Researcher: The target is a DUF1937 family protein from Gammaproteobacteria: MSAKQKIPVVYVAGPYRAATRELIAENIAVARSVAVATARLGWFPLCPHTNTAHFDDDLPGQDEFFLDGTLALMERCDAVVLINGWRYSAGTLGEIHRARELGMPIFACLEDLPSADRFAGRAVQSCAKCQGDGHYWLAGASAHPSNRFICVSCKGTGKHLGMTVVNAHDLVTRNAS

The starting design is a 65-residue minibinder: MKEFSLSFLEDEQNREFLKYLVEILRDLGDDITEEDYIEKLKKDEGAYELLKEFIKYMKMIERRR

A model of the two together, with the target as the first chain:
């Protein structure tokens, strides 16, 4: 399998559901606007709001399907950026949970999102969860390859970018040392 | 004044999901305590419904593991 160009992909996470169709359309428009802004920073955006806009009109009662699908897409991204209002969206909170489990960088607002070039050019650090191995062996199991458990934190690479889940305060504090 | 019943939080699993929601909020920059959030739930229908929906999604996610 050949190496691919590493264009950073950002998942745009935020509220979708609302009390009226007009309010849903506003949520989609906000998400689209954020996605465009990430593209101006050099990221390739994945925005589920525009990908499946209004699908719930045609597929009622399919909340689990949409959640499963968006989670599957999110876990393939390099980072998550949150739209204002994420605190009031159960779906977005679930995505934050999954991203935290995977050790994905989460940027709490668009203003905290670095340019894609800065993100891609950050110093690489060894993954602390697996100590740089990229995997674990199942407890008590032999070292046979079938017993290997990929470290989900670093996605098997053994490396992280030198960023954490941060707000602007956390970035300033670390840099001011 | 009591606006919404929080009896569903007597369930240990539901209470743990509440604690986790507050942890997420704090990790992402909110200065809120569990006690503050519980008081909000009593009076704010949006927060009340959000927590119930969050618990539903967390239970769905946990079953897939």
């Amino acid at each position: 399998m050949s190496a691919k160009q590493k264009i950073p992909v950002v998942y745009v996470a935020g509220p979708y559901r609302a009390a009226t169709r007009e309010l849903i359309a506003e949520n989609i428009a906000v998400a689209r606007s954020v996605a465009v802004a990430t593209a101006r920073l050099g990221w390739f955006p994945l925005c589920p709001h525009t990908n499946t806009a209004h699908f719930d009109d045609d597929l009622p009662g399919q909340d689990e399907f949409f959640l499963d699908g968006t989670l599957a897409l999110m876990e393939r991204c390099d980072a998550v950026v949150l739209i204002n209002g994420w605190r009031y969206s159960a779906g977005t909170l679930g995505e934050i949970h999954r991203a935290r489990e995977l050790g994905m960088p989460i940027f709490a607002c668009l203003e905290d999102l670095p340019s894609a070039d800065r993100f891609a050019g950050r110093a690489v650090q060894s993954c602390a969860k697996c100590q740089g191995d990229g995997h674990y062996w199942l407890a008590g199991a032999s070292a046979h390859p079938s017993n290997r458990f990929i470290c989900v934190s670093c996605k098997g690479t053994g490396k992280h970018l030198g960023m954490t889940v941060v707000n602007a305060h956390d970035l300033v504090t670390r840099n001011a040392s | 004044m009591k606006e919404f019943s929080l009896s569903f939080l007597e369930d240990e699993q539901n209470r743990e999901f509440l604690k986790y929601l507050v942890e997420i909020l704090r990790d992402l920059g909110d200065d809120i305590t569990e006690e503050d959030y519980i008081e909000k739930l009593k009076k704010d229908e949006g927060a009340y419904e959000l927590l119930k929906e969050f618990i539903k999604y967390m239970k769905m996610i946990e079953r897939r593991r």

How does it sit?

Modeller: Every structure and binding effect described here is a computational prediction, not a measurement. The binder uses its first and third helices. On the first, Leu21, Leu25 and Leu28 cover the target's Trp86, Arg87, Leu93 and Ile96. Binder Tyr20 hydrogen-bonds to target His97 and Arg100, while Glu23, Asp27 and Asp30 pair with target arginines.

On the third helix, Leu50, Phe54, Tyr57, Met58 and Ile61 follow the target from Tyr88 to His97. The binder's closing arginines meet the target's Glu64, Asp68 and Glu101.

Researcher: Call the best design so far the parent. Does mutating its Leu50 to Tyr and Met58 to Ser make it stick better?

Modeller: No, predicted binding is far worse. In the parent, Leu50 nestles against the target's Tyr88, Ser89, Ala90 and Leu93, and Met58 lies on target His97. Tyrosine may be too bulky and serine too short, but the mutant has no reliable pose to show which matters.

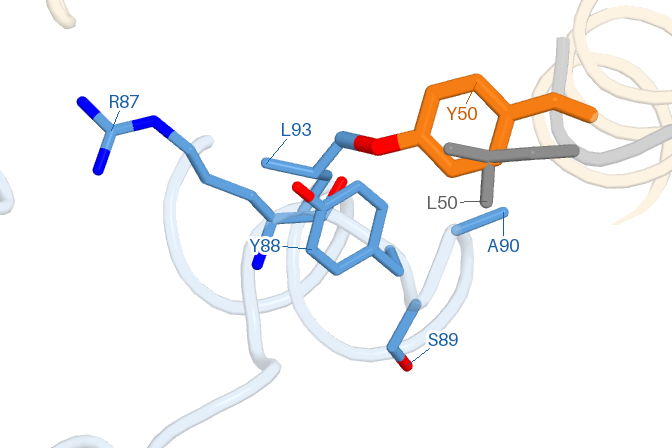
Leu50 to Tyr near target Tyr88, Ser89, Ala90 and Leu93, with the old side chain gray, the new one orange and target residues blue. Each close-up shows one of several predicted models, with close polar atoms joined by dashes; some don't hold up in repeat predictions, and the text doesn't count them.

Researcher: What do Leu28 to Tyr, Asp30 to Leu, Met60 to Phe and Arg64 to Tyr do to complex formation?

Modeller: They are predicted to leave it about the same. Tyr28 keeps target Trp86 and trades Ile96 for Ile106, while Phe60 adds contact with target Asp68. Leu30 and Tyr64 give up salt bridges to target Arg87 and Asp68, and binder Tyr20 and Glu23 lose their polar links. Gains and losses may cancel.

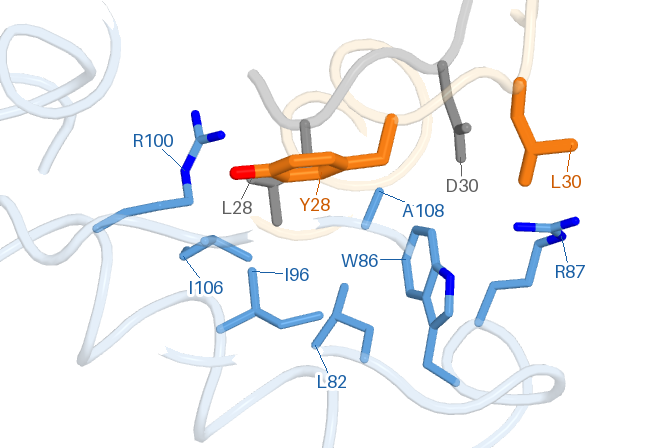
Leu28 to Tyr and Asp30 to Leu near target Trp86, Arg87, Ile96 and Ile106.

Researcher: Evaluate Asp30 to Gly with Leu50 to Phe: better, worse or equivalent?

Modeller: A far worse binder in the prediction, with no dependable placement. Glycine cannot pair with target Arg87, but the previous mutant tolerates losing that bridge. I suspect position 50, since both mutants with a ring there fare badly, although glycine could also loosen the binder's loop.

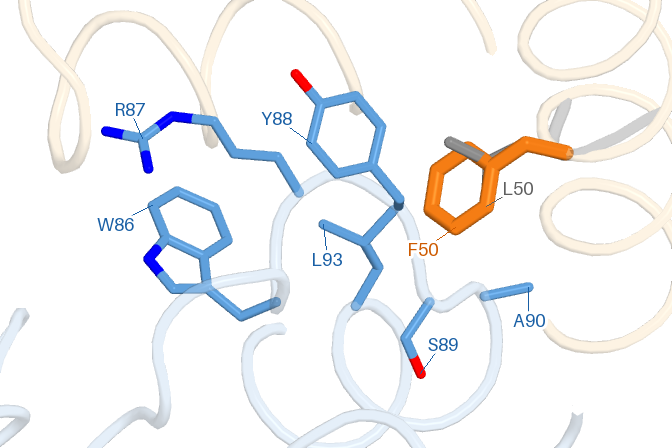
Leu50 to Phe, laid onto the parent's pose, near target Tyr88, Ser89, Ala90 and Leu93.

Researcher: Is there a gain of affinity from Asp27 to Trp, Leu28 to Val, Phe54 to Asp and Met60 to Tyr?

Modeller: No, predicted affinity falls, and the pose is uncertain. Trp27 cannot keep the bridge to target Arg100, Val28 has less reach toward target Trp86, and Asp54 puts a charge where a ring covered target Leu93. Any of these, or Tyr60, could contribute.

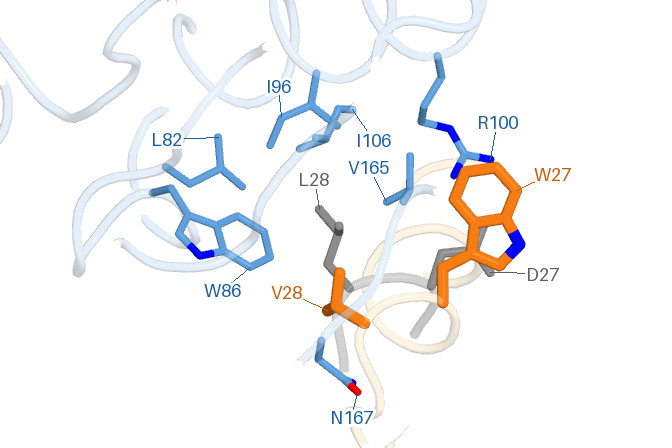
Leu28 to Val and Asp27 to Trp, laid onto the parent's pose, near target Trp86, Ile96 and Arg100.

Researcher: Is a mutant with Phe17 to Leu, Tyr20 to Lys, Asp30 to Glu and Tyr37 to Phe stronger or weaker than the parent?

Modeller: Neither, it is predicted to be on par. Lys20 still rests on target His97 but lacks tyrosine's hydrogen bonds, which suggests they are dispensable. Glu30 preserves the charge and the bridge to target Arg87. Positions 17 and 37 make no lasting contact with the target.

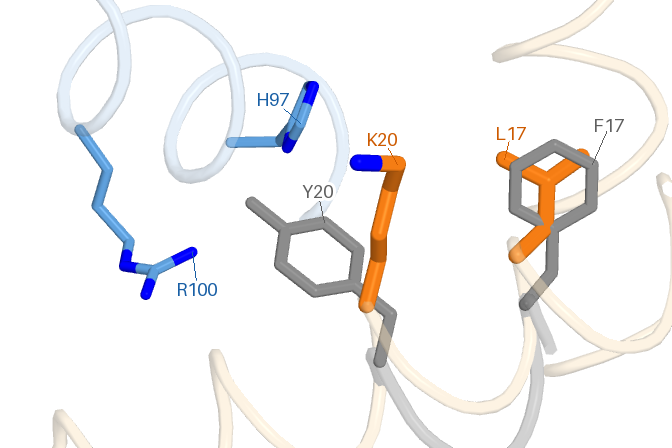
Tyr20 to Lys and Phe17 to Leu, with target His97 and Arg100.

Researcher: Do Tyr20 to Asp and Glu49 to Lys help it stick?

Modeller: Yes, predicted binding improves greatly, and this mutant becomes the parent. Asp20 keeps a hydrogen bond to target His97 but loses the one to Arg100, and Lys49 stays off the target. Binder Ile24 gains contact with target His97 and Tyr57 with target Gly94, while binder Glu23 and Glu53 lose salt bridges. A small acid may suit the basic surroundings of target Arg100, but the contacts do not explain so large a gain, and neither mutation is tested alone.

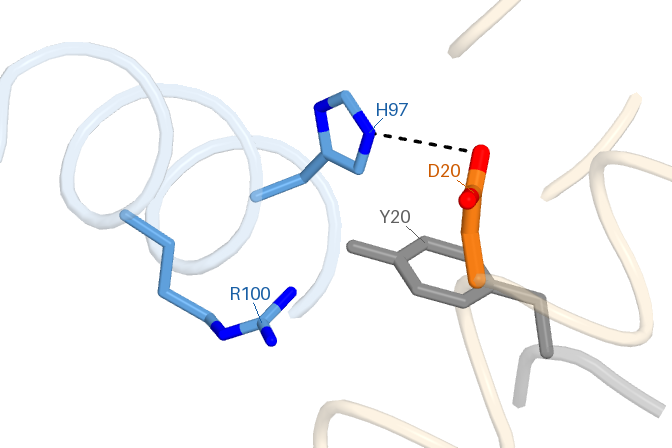
Tyr20 to Asp beside target His97 and Arg100.

Researcher: How do Asp36 to Glu and Arg65 to Lys affect complex formation?

Modeller: It is predicted to be essentially unaffected. Position 36 stays clear of the target. Arg65 has no stable partner in this parent, whereas Lys65 bridges to target Glu101 but also approaches target Arg98. Attraction and repulsion may offset each other.

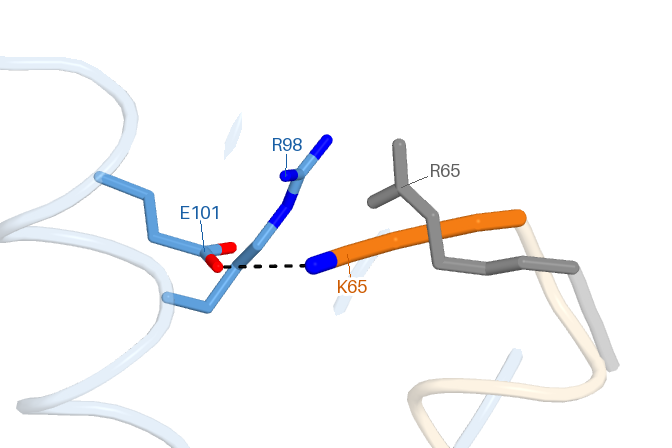
Arg65 to Lys near target Arg98 and Glu101.

Researcher: Leu50 to Ile with Phe54 to Gln: better, worse or equivalent?

Modeller: Far worse, by prediction. Ile50 holds only target Tyr88, letting go of Ser89, Ala90 and Leu93. Isoleucine branches closer to the backbone than leucine, so shape seems to matter here as well as greasiness. Gln54 touches target Ala90 and Leu93 but loses Gly94, and its polar amide is probably a poor substitute for the ring.

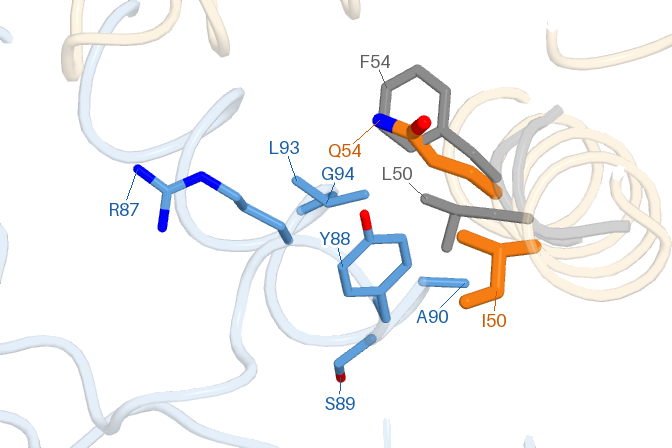
Leu50 to Ile and Phe54 to Gln against target Tyr88, Ala90, Leu93 and Gly94.

Researcher: Do Phe54 to Trp and Arg64 to Lys raise affinity?

Modeller: No, they are predicted to reduce it. Trp54 keeps target Leu93 and Gly94 and extends to His97, which loses its hydrogen bond to binder Asp20. Lys64 bridges to target Glu64 as well as Asp68. The added contacts bring no benefit, perhaps because the larger ring crowds the interface.

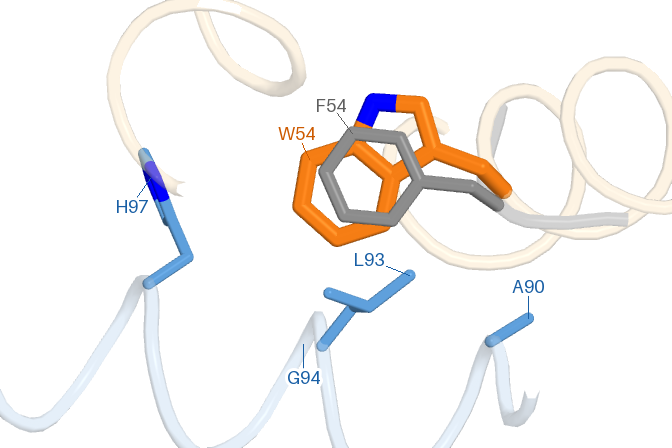
Phe54 to Trp near target Leu93, Gly94 and His97.

Researcher: With Asp20 to His and Met60 to Lys, is it stronger or weaker?

Modeller: Neither, the prediction is about level. His20 touches target His97 without the hydrogen bond. Lys60 lies along target Glu64 and adds Leu67, its long stem plausibly standing in for methionine. The bridge to target Glu64 passes from binder Arg63 to Arg64.

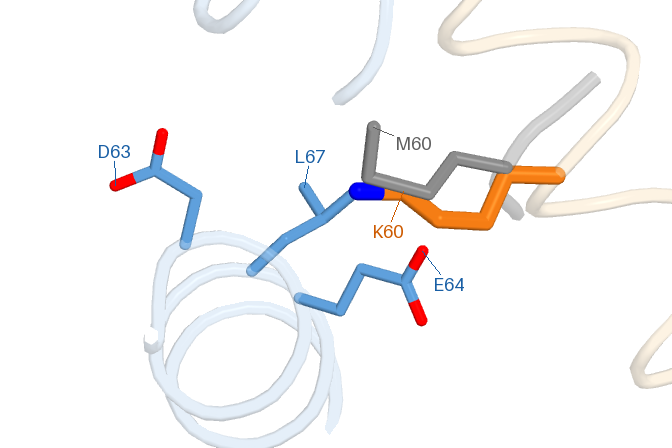
Met60 to Lys near target Asp63, Glu64 and Leu67.

Researcher: Does it stick better with Asp20 to Asn and Leu25 to Ile?

Modeller: No, modelled binding gets worse. Asn20 loses the hydrogen bond to target His97, but so does His20 without evident cost. That points tentatively to Ile25, which no longer reaches target Trp86 as leucine does.

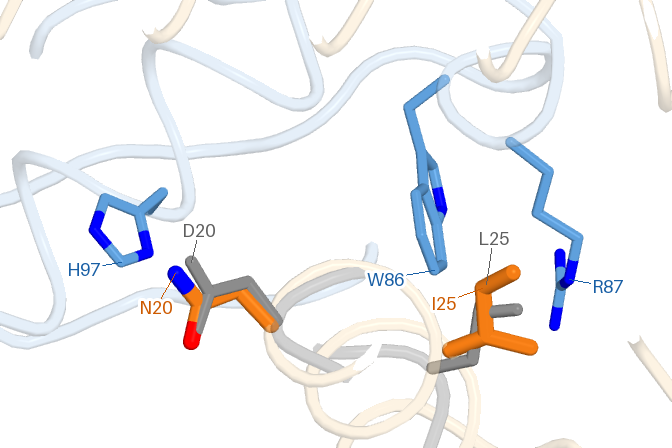
Asp20 to Asn and Leu25 to Ile, with target Trp86, Arg87 and His97.

Researcher: What happens to complex formation with Met1 to Pro, Glu16 to Lys, Leu28 to Tyr and Arg65 to Lys?

Modeller: It is predicted to be favored, and all four mutations carry into the new parent. Tyr28 keeps target Trp86, exchanges Ile96 for Ile106 and Ala108, and makes a backbone hydrogen bond with target Arg87. Lys16 grazes target His97, Pro1 makes no steady contact, and Lys65 again sits by target Glu101 and Arg98. The broader reach of Tyr28 is a plausible cause, though it also appears in an earlier mutant with no net gain.

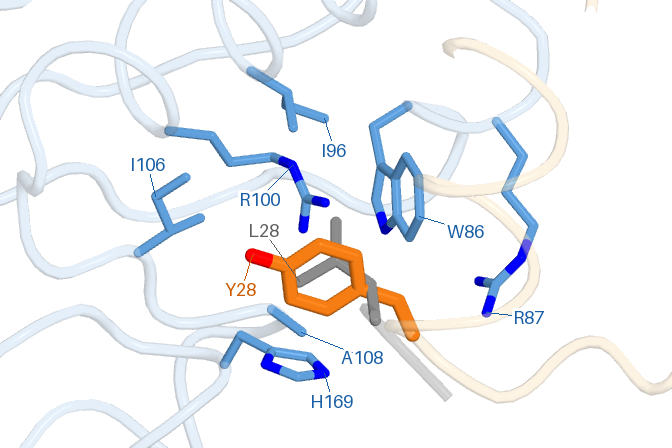
Leu28 to Tyr among target Trp86, Arg87, Ile96, Ile106 and Ala108.

Researcher: How do you rate Leu51 to Phe with Glu53 to Thr?

Modeller: A better binder in the prediction, so it takes over as parent. Thr53 stays on target Ala90 but gives up the bridge to target Arg17, and position 51 remains off the target. Further along, binder Tyr57, Met60 and Arg64 gain target Asp63, Asp68 and Leu71 respectively, while binder Asp20 leaves target His97. The third helix may settle differently, but I cannot assign that to either mutation.

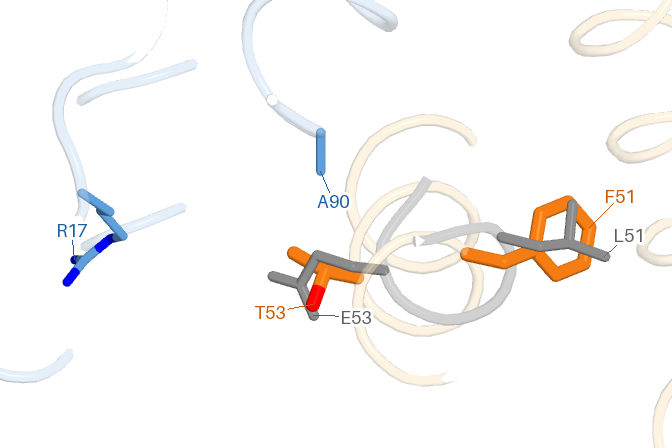
Glu53 to Thr and Leu51 to Phe, with target Arg17 and Ala90.

Researcher: Do Asp27 to Glu and Met60 to Phe gain any affinity?

Modeller: No, computed affinity is about unchanged. Glu27 retains the bridge to target Arg100, and Phe60 covers the same target residues as methionine: Glu64, Leu67 and Asp68. A few contacts appear elsewhere without a clear benefit.

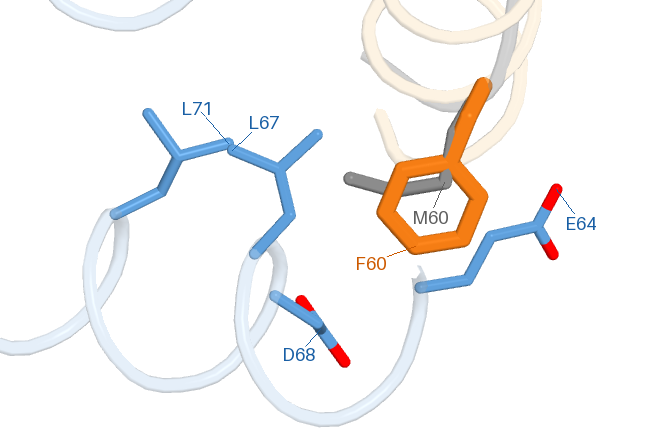
Met60 to Phe against target Glu64, Leu67 and Asp68.

Researcher: Is the mutant with Leu21 to Arg and Glu62 to Met stronger or weaker?

Modeller: Much weaker, as modelled. Arg21 still touches target Leu93 and adds a hydrogen bond to the backbone of target Arg87, but it brings a charge into a hydrophobic patch. Shedding water there probably costs more than the bond repays. Met62 removes an acid from beside target Glu101, which should help if anything, so Arg21 is the likelier cause.

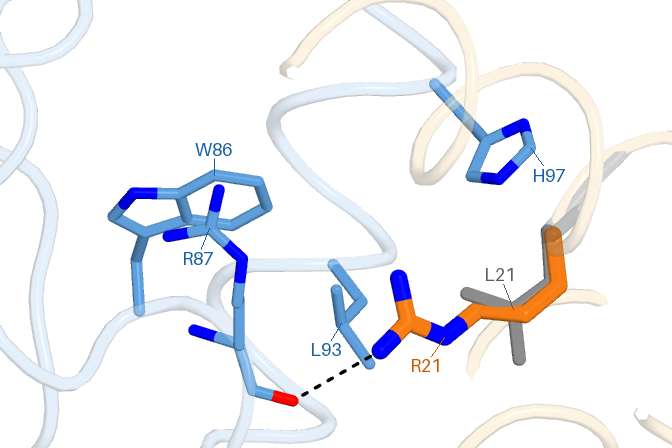
Leu21 to Arg, with the old binder laid onto the new pose, near target Trp86, Arg87, Leu93 and His97.

Researcher: Do Met60 to Phe and Arg63 to Val make it stick better?

Modeller: No, predicted binding stays roughly where it was. Phe60 again matches methionine's contacts. Val63 drops the bridge to target Glu64, while binder Arg64 gains a hydrogen bond to the backbone of target Asp68. This edge of the interface seems forgiving.

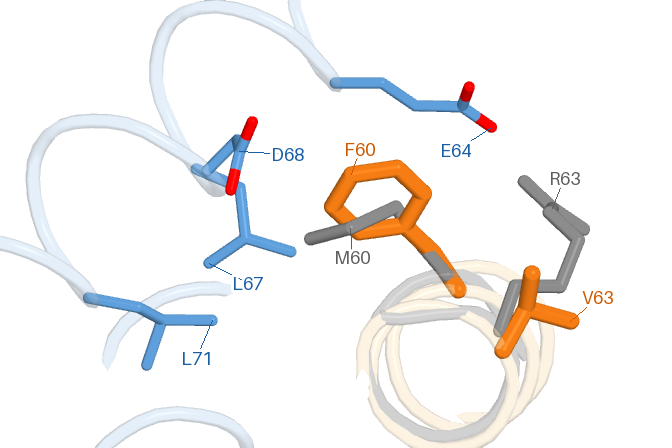
Met60 to Phe and Arg63 to Val near target Glu64, Leu67 and Asp68.

Researcher: Which design is best overall?

Modeller: The one carrying Pro1, Lys16, Asp20, Tyr28, Lys49, Phe51, Thr53 and Lys65. It has a confidently modelled interface and is predicted to bind far better than the start.

Its sequence is: PKEFSLSFLEDEQNRKFLKDLVEILRDYGDDITEEDYIEKLKKDEGAYKLFKTFIKYMKMIERRK

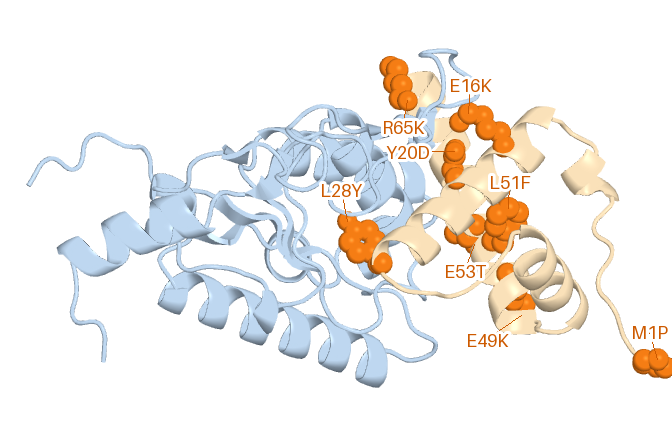
The final complex, with the target pale blue, the binder pale orange and the side chains that differ from the start as orange spheres.

Researcher: What does this target want from a binder?

Modeller: The predictions favor a closely fitted hydrophobic center, with binder Leu21 and Phe54 on target Leu93, and Leu50 against target Tyr88 to Ala90. Binder Ile24, Tyr57, Met58 and Ile61 extend that surface, while Leu25 and Tyr28 cover the loop holding target Trp86 and Arg87.

Around the center, the favored design has acids at binder positions 27 and 30 facing target Arg100 and Arg87, and basic residues at its end facing target acids. Several of these salt bridges appear expendable. Position 60 accepts varied side chains, and Asp20, Lys49, Phe51 and Thr53 are worth keeping as the pairs in which they arrive.

The predictions argue against a charge at binder position 21, rings or isoleucine at 50, polar residues or tryptophan at 54, and isoleucine at 25, although each of these is seen only alongside other mutations.